The surface this nanobody covers is made of helices and the loops between them. It takes in a helix–loop–helix stretch in the first half of the target, a loop further along, and part of the C-terminal helix. The target is a MarR family winged helix-turn-helix transcriptional regulator from an unclassified Rhizobium. Every structure and outcome we discuss comes from computer prediction, and none is a measurement of binding.

Here is the target: MSQSLYDQMNLLTRKVRKVFDHHARARGITLARGRLLRLLGAASEGLPQNVIAQEIEVEGPTLVRMLDGLEAQGYLFRESDPGDRRVKLVRLTEEGRRQSAEVEALAQAFRARLQEGLAPEDVAAFERVIVMMSKNVEALA

And here is the starting nanobody: QVQLVESGGGLVQAGGSLRLSCAASGSALFQSYSGWYRQAPGKQRELVAAITRSGNTHYADSVKGRFTLSRDNAKNTVYLQMNSLKPEDTAVYYCNVFGDTEYWGQGTQVTVSS

Structure prediction before any mutation:
């Protein structure tokens, strides 16, 4: 049986995540912590914990442990949301922003290696396929 | 370059409704985190509502049950339906979108008179 395009995309994604996680662990950081730091570094405003958990696809208790660890390292802090005191917003410290920039640089270098030898028109075509398949999935929901 | 254009703000009496729209050029809103923030004079910008890439929504406690956020990926637009408006909702409302890069709109004024 030939593998479907969907199955091949899943396999590629899993392989990429596994290899990236291996490289990140050599620098003392897991894939999940890396995704957390990149998310927080991309947002200029603090983010609520439930939003973060959904964006990096981890369970609440796992996120709490990650946040506790990074806070203890001085990379982030929590503060009350002015508009909703029950909500804790998560923000990077100055040192956390430096760590985020390092993780971002690692991710960009990894992406550049993945895209070696690709023609710009092939990348553009792949992006179009991703957009169209995503729209089809939304229509099936 | 991506641009976000907010619309739908204005003056409304307490108890009234407004619908804010945030339209993006290109595909910037496609499967991206989108949110609305607001800033009243002399106050810090605060998160009002957000929709995650997976489609889950978050609302500030002060607006739960009154505001509804939705995203139309086909139109590359995010909407904030604001019902039962109160004078304390008066602020400049900003659309925020990010994925690889973060974008902010210029803001739209909402004024709720008593």
């Amino acid at each position: 049986m030939s593998q479907s395009l969907y199955d091949q995309m899943n396999l590629l994604t899993r392989k990429v995540r596994k290899v990236f996680d291996h490289h990140a662990r050599a620098r003392g950081i897991t894939l999940a912590r890396g995704r957390l730091l990149r998310l927080l570094g991309a947002a200029s405003e603090g983010l609520p914990q439930n939003v973060i958990a959904q964006e990096i696809e981890v369970e609440g208790p796992t996120l709490v442990r990650m946040l506790d660890g990074l806070e203890a390292q001085g990379y982030l802090f929590r503060e009350s949301d002015p508009g909703d005191r029950r909500v804790k917003l998560v923000r990077l410290t100055e040192e956390g922003r430096r760590q985020s920039a390092e993780v971002e640089a690692l991710a960009q270098a990894f992406r550049a290696r993945l895209q070696e030898g690709l023609a710009p028109e092939d990348v553009a075509a792949f992006e179009r396929v991703i957009v169209m398949m995503s729209k089809n999935v939304e229509a099936l929901a | 370059q991506v641009q976000l254009v907010e619309s739908g703000g204005g003056l409304v009496q307490a108890g009234g409704s407004l619908r804010l729209s945030c339209a993006a050029s290109g595909s910037a809103l496609f499967q991206s985190y989108s949110g609305w923030y607001r800033q009243a004079p002399g106050k810090q910008r605060e998160l009002v509502a957000a929709i995650t890439r997976s489609g889950n929504t978050h609302y500030a406690d002060s607006v739960k049950g009154r505001f509804t956020l939705s995203r139309d990926n086909a139109k590359n637009t995010v909407y904030l339906q604001m019902n039962s408006l109160k004078p304390e909702d008066t602020a400049v409302y900003y659309c925020n979108v990010f994925g690889d890069t973060e974008y902010w709109g210029q803001g739209t004024q909402v004024t709720v008179s008593s």

We number residues sequentially along each chain, with no antibody numbering scheme. Every mutation is in the binder, and each round is compared with the parent, the best design so far.

We begin with R53K and F98R, a variant predicted to bind the target far worse. In the parent, CDR2's Arg53 forms a salt bridge and hydrogen bonds with target Glu55, while CDR3's Phe98 rests against target Leu39, Ala42 and Ala43. The variant cannot be placed reliably. Putting a charge on that nonpolar patch may be costly, though lysine also offers fewer hydrogen bonds than arginine.

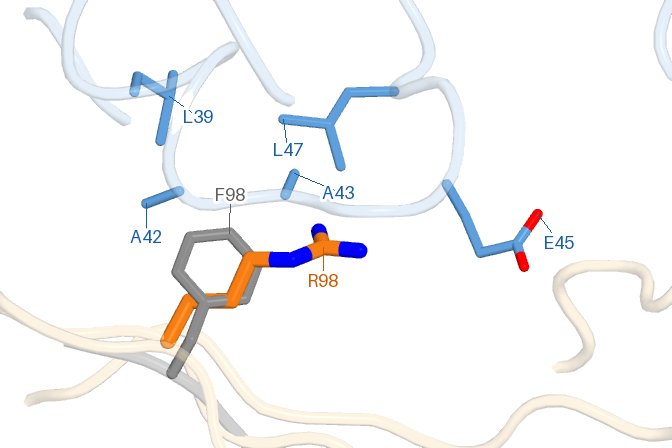
F98R near target Leu39, Ala42 and Ala43, with the old side chain gray, the new one orange and target residues blue. In every panel, a dashed line is a polar contact in that particular model; the discussion ignores those that don't recur across predictions.

When Y33N and D100Y are introduced, the modelled complex is tighter. CDR1's Tyr33 lies against target Leu47 and Val51, whereas asparagine hydrogen-bonds to target Glu55. In CDR3, Asp100 has no lasting contact, but tyrosine reaches target Arg38, whose long, flat-tipped side chain is a natural partner for a ring. The binder's Phe98 trades target Leu39 for Val51, and its Gly99 gains a backbone-to-backbone hydrogen bond with target Ala42. Both mutations go forward, with the credit undivided.

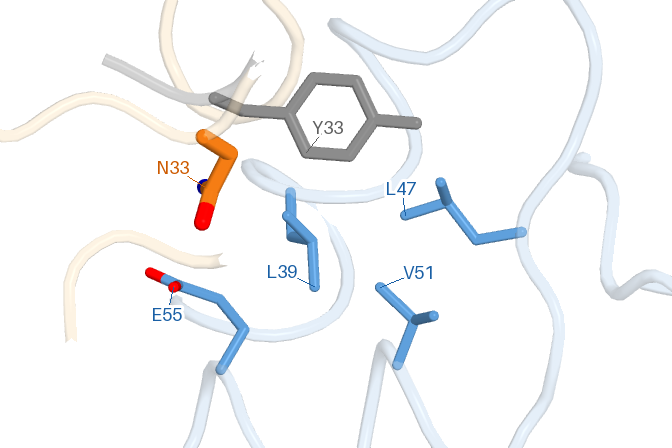
Y33N with target Leu39, Leu47, Val51 and Glu55.

Now take F30Y, H58S and E102I: likely a far poorer binder than the parent, with no dependable placement. Each disturbs an existing contact. CDR1's Phe30 touches target Val131 and Ser134. CDR2's His58 covers target Pro48 and Val51 and hydrogen-bonds to Asn50. CDR3's Glu102 hydrogen-bonds to target Ser44, at both side chain and backbone. Serine is much smaller than histidine and isoleucine's side chain cannot hydrogen-bond, so there are several possible culprits.

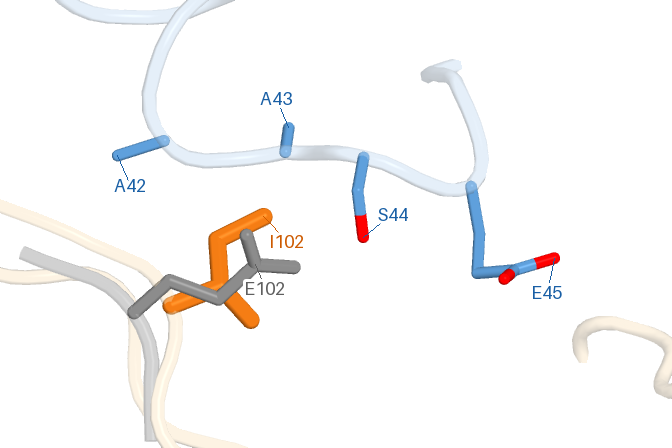
E102I, laid onto the parent's pose, with target Ala42, Ala43, Ser44 and Glu45.

Introduced together, S27K, Q31W and R53H are a predicted setback for binding. CDR1 position 27 stays clear of the target either way. Nearby, Gln31 only grazes target Ser134, while tryptophan reaches target Ile130. His53 hydrogen-bonds to target Glu55, but arginine's salt bridge is gone. Histidine is shorter and mostly uncharged, so that loss may outweigh the new contact.

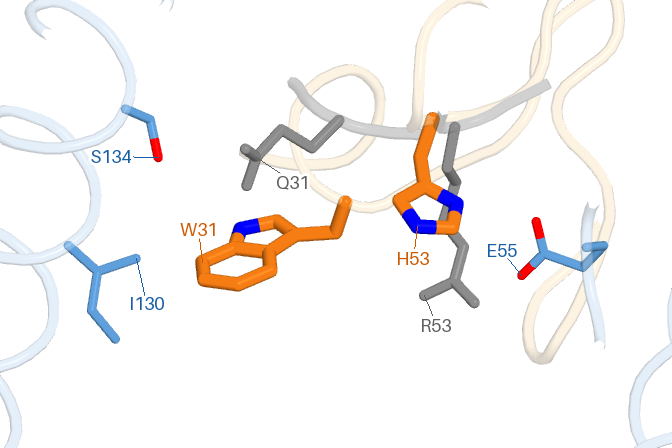
R53H and Q31W with target Glu55, Ile130 and Ser134.

The S54P and N56Y variant probably binds the target about as well as the parent. In the parent, both CDR2 residues sit by target Gln54, the serine only just touching. Now proline meets target Glu55, and tyrosine lies against target Ala43, Leu47 and Pro48. The whole binder sits differently, so these contacts belong to another arrangement, with no predicted advantage. We keep the parent.

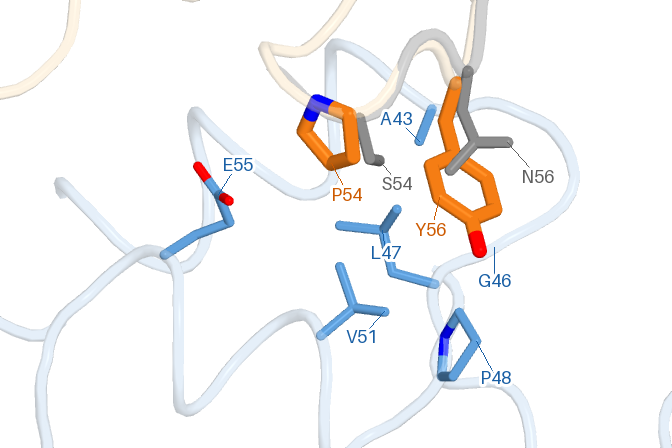
N56Y and S54P, with the old binder laid onto the new pose, near target Ala43, Leu47, Pro48 and Glu55.

With Q31L, H58Y and T101G, the computed complex is about as tight as before. Tyr58 covers target Pro48, Asn50 and Val51, without histidine's hydrogen bond. Leu31 only brushes target Val131 and Ser134, and CDR3 position 101 remains at the fringe of target Ala42. Framework Arg71 gains a salt bridge to target Glu138, but the binder's Asn33 and Arg53 lose packing against target Glu55, and its Tyr100 leaves target Arg38. Gains and losses may cancel, and the parent stays.

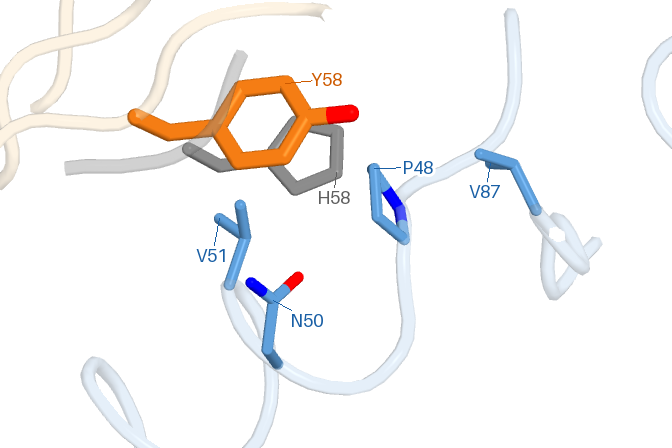
H58Y with target Pro48, Asn50 and Val51.

Next come A28D, F30V and H58F: likely a better binder than the parent. CDR1's Asp28 touches target Val131, where alanine made no stable contact. Val30 sits further along that helix than phenylalanine, against target Ser134, Lys135 and Glu138. Framework Arg71 pairs with target Glu138 and Asn73 reaches target Lys135, although the binder's Arg53 loses some packing. Perhaps the smaller valine lets the helix settle closer. Phe58 covers target Pro48, Asn50 and Val51, suggesting that histidine's hydrogen bond is dispensable. All three mutations are carried forward.

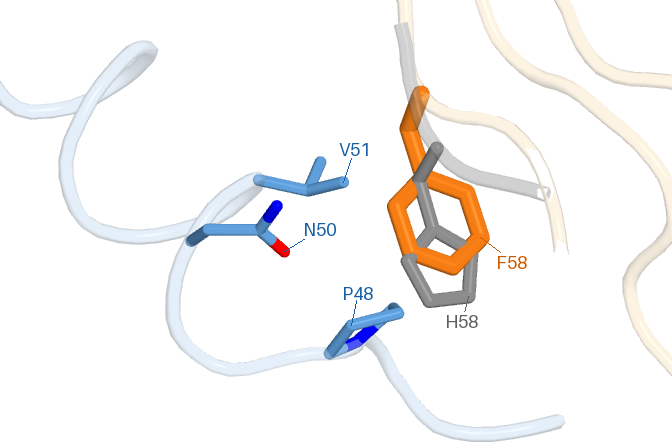
H58F with target Pro48, Asn50 and Val51.

In this binder, G99F and E102L are a large setback for predicted binding, and no reliable complex emerges. In the parent, Gly99 bonds to the backbone of target Ala42, a close approach that may leave no room for a ring. Leucine, meanwhile, cannot reproduce the side-chain hydrogen bonding of Glu102 to target Ser44. Either could be responsible.

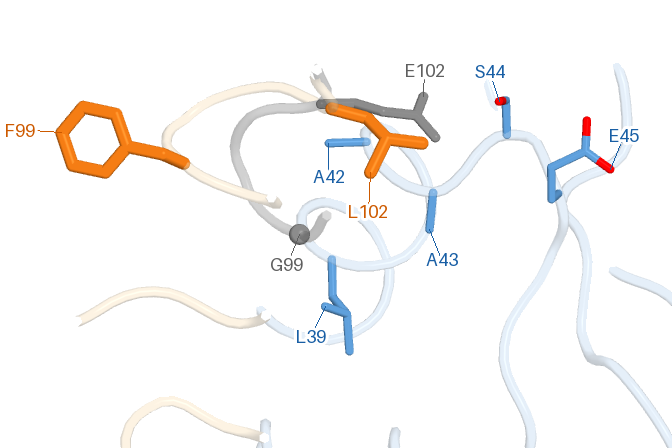
E102L and G99F, laid onto the parent's pose, with target Leu39, Ala42, Ala43 and Ser44.

The variant with T52H, G99W and T101Y probably binds far worse, and its position on the target is uncertain. CDR2's Thr52 only skims target Val51, Gln54 and Glu55, and Thr101 skims target Ala42. Light contact need not mean spare room. All three replacements are bulkier, and tryptophan lands where glycine makes the backbone bond, so crowding is a reasonable guess.

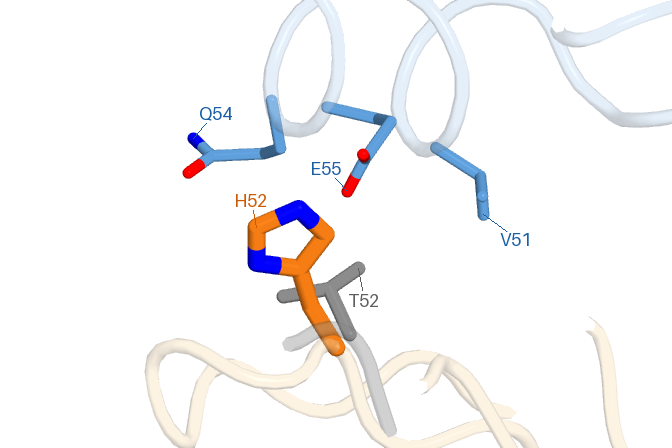
T52H, laid onto the parent's pose, with target Val51, Gln54 and Glu55.

When we introduce S54T and Y100K, the predicted complex is far weaker and has no well-defined arrangement. The binder's Ser54 scarcely meets target Gln54, and threonine is a modest change. Lysine, however, replaces the ring against target Arg38 with a like charge. That makes it the likelier cause, though it is not tested alone.

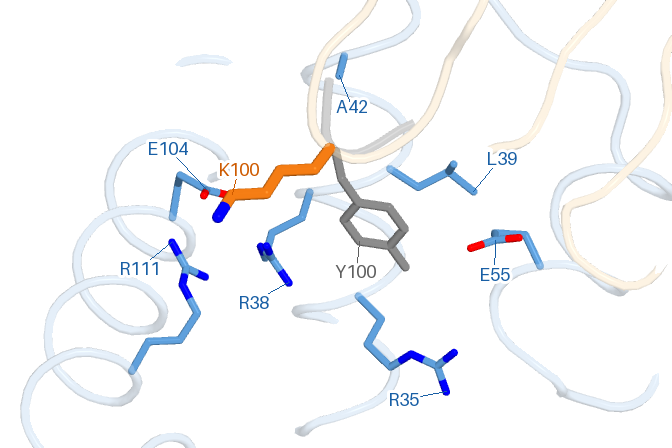
Y100K, laid onto the parent's pose, with target Arg35, Arg38, Leu39 and Ala42.

Consider Q31L with F58Y: likely a better binder than the parent. Gln31, which in this parent hydrogen-bonds to target Ser134, gives way to a leucine against target Ile130 and Val131, a good nonpolar match. Tyr58 keeps phenylalanine's contacts with target Pro48, Asn50 and Val51, and framework Tyr37 gains a hydrogen bond to the backbone of target Gly46. We keep both mutations. These same residues brought no predicted gain earlier, alongside T101G and before positions 28 and 30 changed, so their value seems to depend on context.

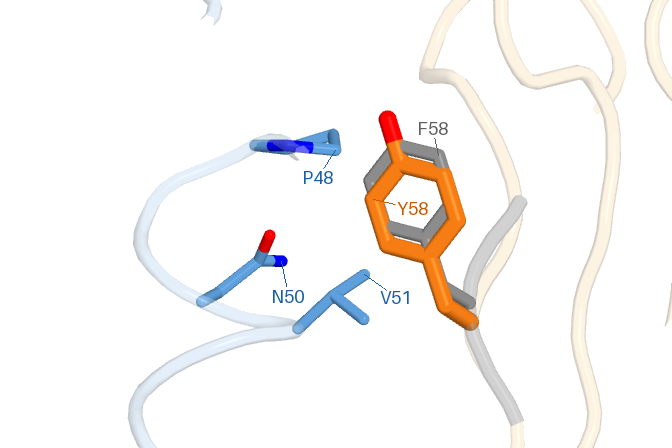
F58Y with target Pro48, Asn50 and Val51.

Introduced into this parent, G99L and Y100P are a major setback for modelled binding. Neither new residue holds onto the target, so the backbone bond to target Ala42 and the ring contacts with target Arg38 and Leu39 disappear. The binder's Phe98 also leaves target Leu47 and Val51, and its Leu31 leaves target Ile130. New contacts, including a salt bridge from binder Asp28 to target Lys135, do not compensate. Losing a flexible glycine and adding a rigid proline plausibly reshapes CDR3.

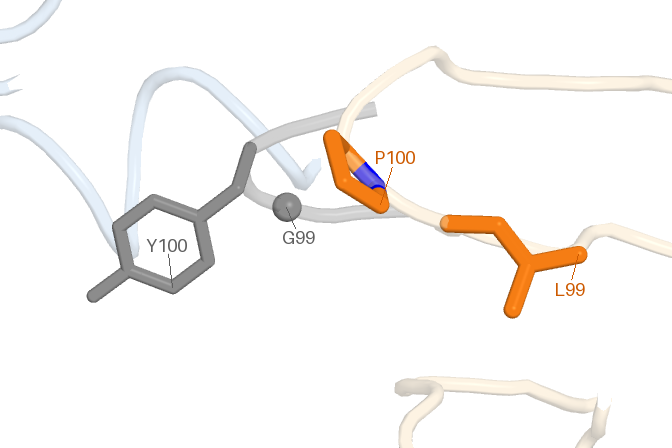
Y100P and G99L, with the old binder laid onto the new pose and no target residue close enough to draw.

The V30N, L31F and T52D variant is expected to bind far worse, and cannot be seated with any certainty. Asparagine makes position 30 polar where valine meets target Ser134, Lys135 and Glu138. Phenylalanine adds bulk where leucine meets target Ile130 and Val131. Aspartate brings negative charge near target Glu55. Each could hurt, and we cannot separate them.

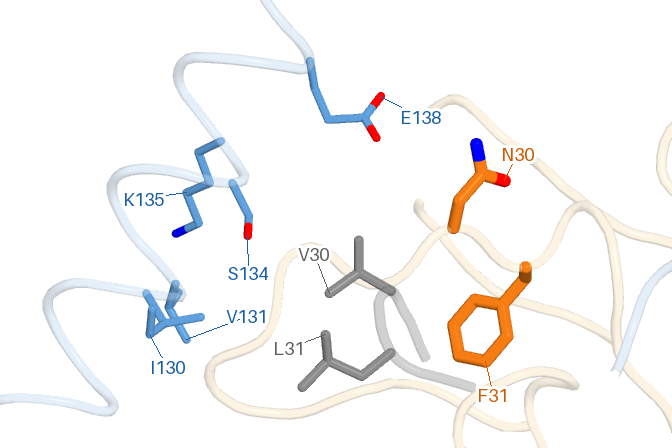
V30N and L31F with target Ile130, Val131, Ser134, Lys135 and Glu138.

With N56T, Y58I and T101F in place, the computed complex is much weaker. Thr56 still touches target Gln54, and Phe101 still only grazes target Ala42. But Ile58 loses target Pro48 while retaining Asn50 and Val51, and the binder's Gly99 loses its backbone bond. Proline pairs well with aromatic faces, so the missing ring may matter, though extra bulk at 101 could also disturb CDR3.

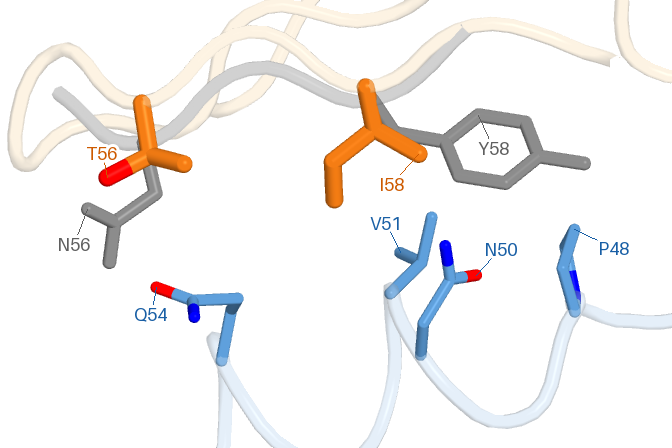
Y58I and N56T with target Pro48, Asn50, Val51 and Gln54.

Then V30E and T52I: likely a poorer binder than the parent. Glu30 keeps valine's contacts but places a negative charge close to target Glu138. Ile52 makes fuller contact with target Glu55 than threonine does, and the binder's Asn33 and Tyr100 also engage that glutamate. Repulsion at position 30 may outweigh these additions.

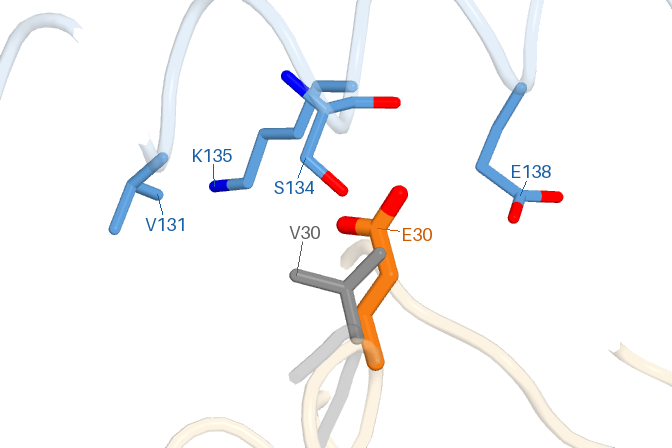
V30E with target Val131, Ser134, Lys135 and Glu138.

Together, V30I and G99R are a large predicted setback. Ile30 preserves valine's contacts with target Ser134, Lys135 and Glu138. Arg99 finds no lasting partner, and the backbone bond to target Ala42 is lost. The binder's Tyr100 leaves target Arg38, its Phe98 trades target Val51 for Ala42, and its Tyr37 lets go of target Gly46. This pattern points toward the loss of glycine.

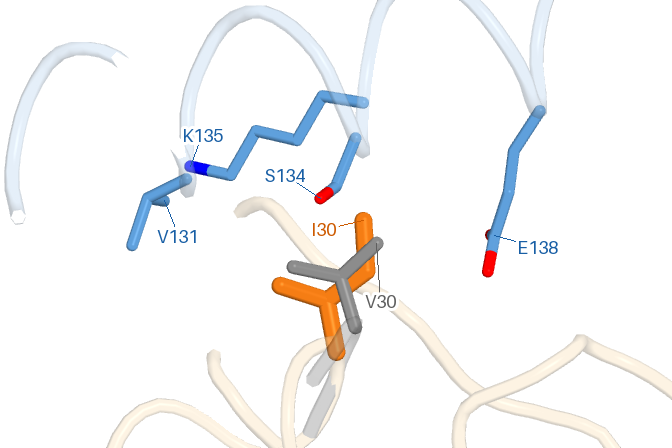
V30I with target Val131, Ser134, Lys135 and Glu138.

The Y100R and E102P variant probably binds the target far worse. Arg100 gives up tyrosine's hold on target Arg38 and Leu39 and merely brushes target Gly41, Ala42 and Glu104. Pro102 only grazes target Ser44, without glutamate's hydrogen bonds. Charge repulsion and a stiffened backbone could both loosen CDR3.

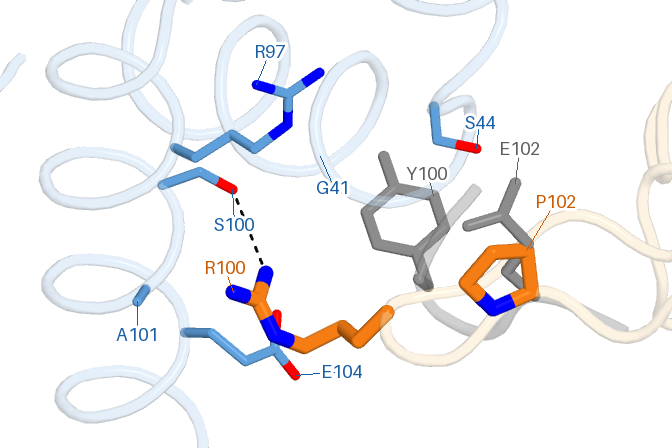
Y100R and E102P, with the old binder laid onto the new pose, near target Gly41, Ser44 and Glu104.

The best design overall therefore carries A28D, F30V, Q31L, Y33N, H58Y and D100Y. It is predicted to bind far better than the starting nanobody, with a confidently modelled interface.

Its sequence is: QVQLVESGGGLVQAGGSLRLSCAASGSDLVLSNSGWYRQAPGKQRELVAAITRSGNTYYADSVKGRFTLSRDNAKNTVYLQMNSLKPEDTAVYYCNVFGYTEYWGQGTQVTVSS

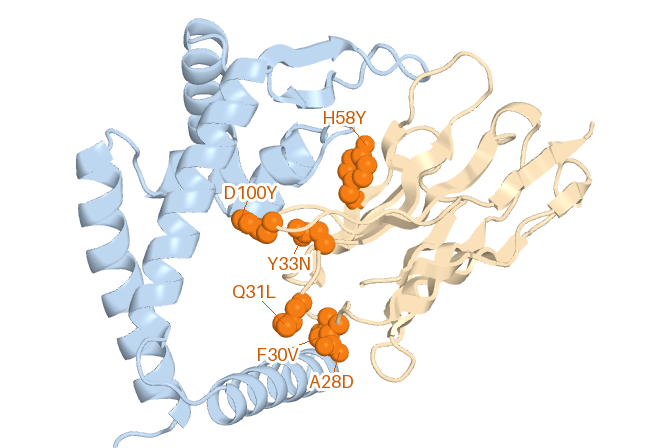
The whole final complex, with the target pale blue, the binder pale orange and side chains that differ from the start as orange spheres.

So what does this target want? Since mutations always come in groups, our answers are inferences. In CDR3, the predictions favor phenylalanine at 98 against target Leu47 and Val51, glycine at 99 for the backbone bond to target Ala42, tyrosine at 100 against target Arg38 and Leu39, and glutamate at 102 to hydrogen-bond with target Ser44. In CDR2, they favor arginine at 53 opposite target Glu55, and phenylalanine or tyrosine at 58 over target Pro48, Asn50 and Val51.

Along the target's C-terminal helix, they favor a compact nonpolar residue at binder position 30 and leucine at 31 against target Ile130 and Val131, with framework Arg71 and Asn73 holding target Glu138. The case for the binder's Asp28 and Asn33 is less clear, since both arrive with other mutations and Asn33 keeps no steady contact in the final complex.

The predictions argue against any side chain at binder position 99, positive charge at 98 or 100, proline at 100, nonpolar residues at 102, losing the ring at 58, and acidic residues at 30 or 52, next to the target's own glutamates.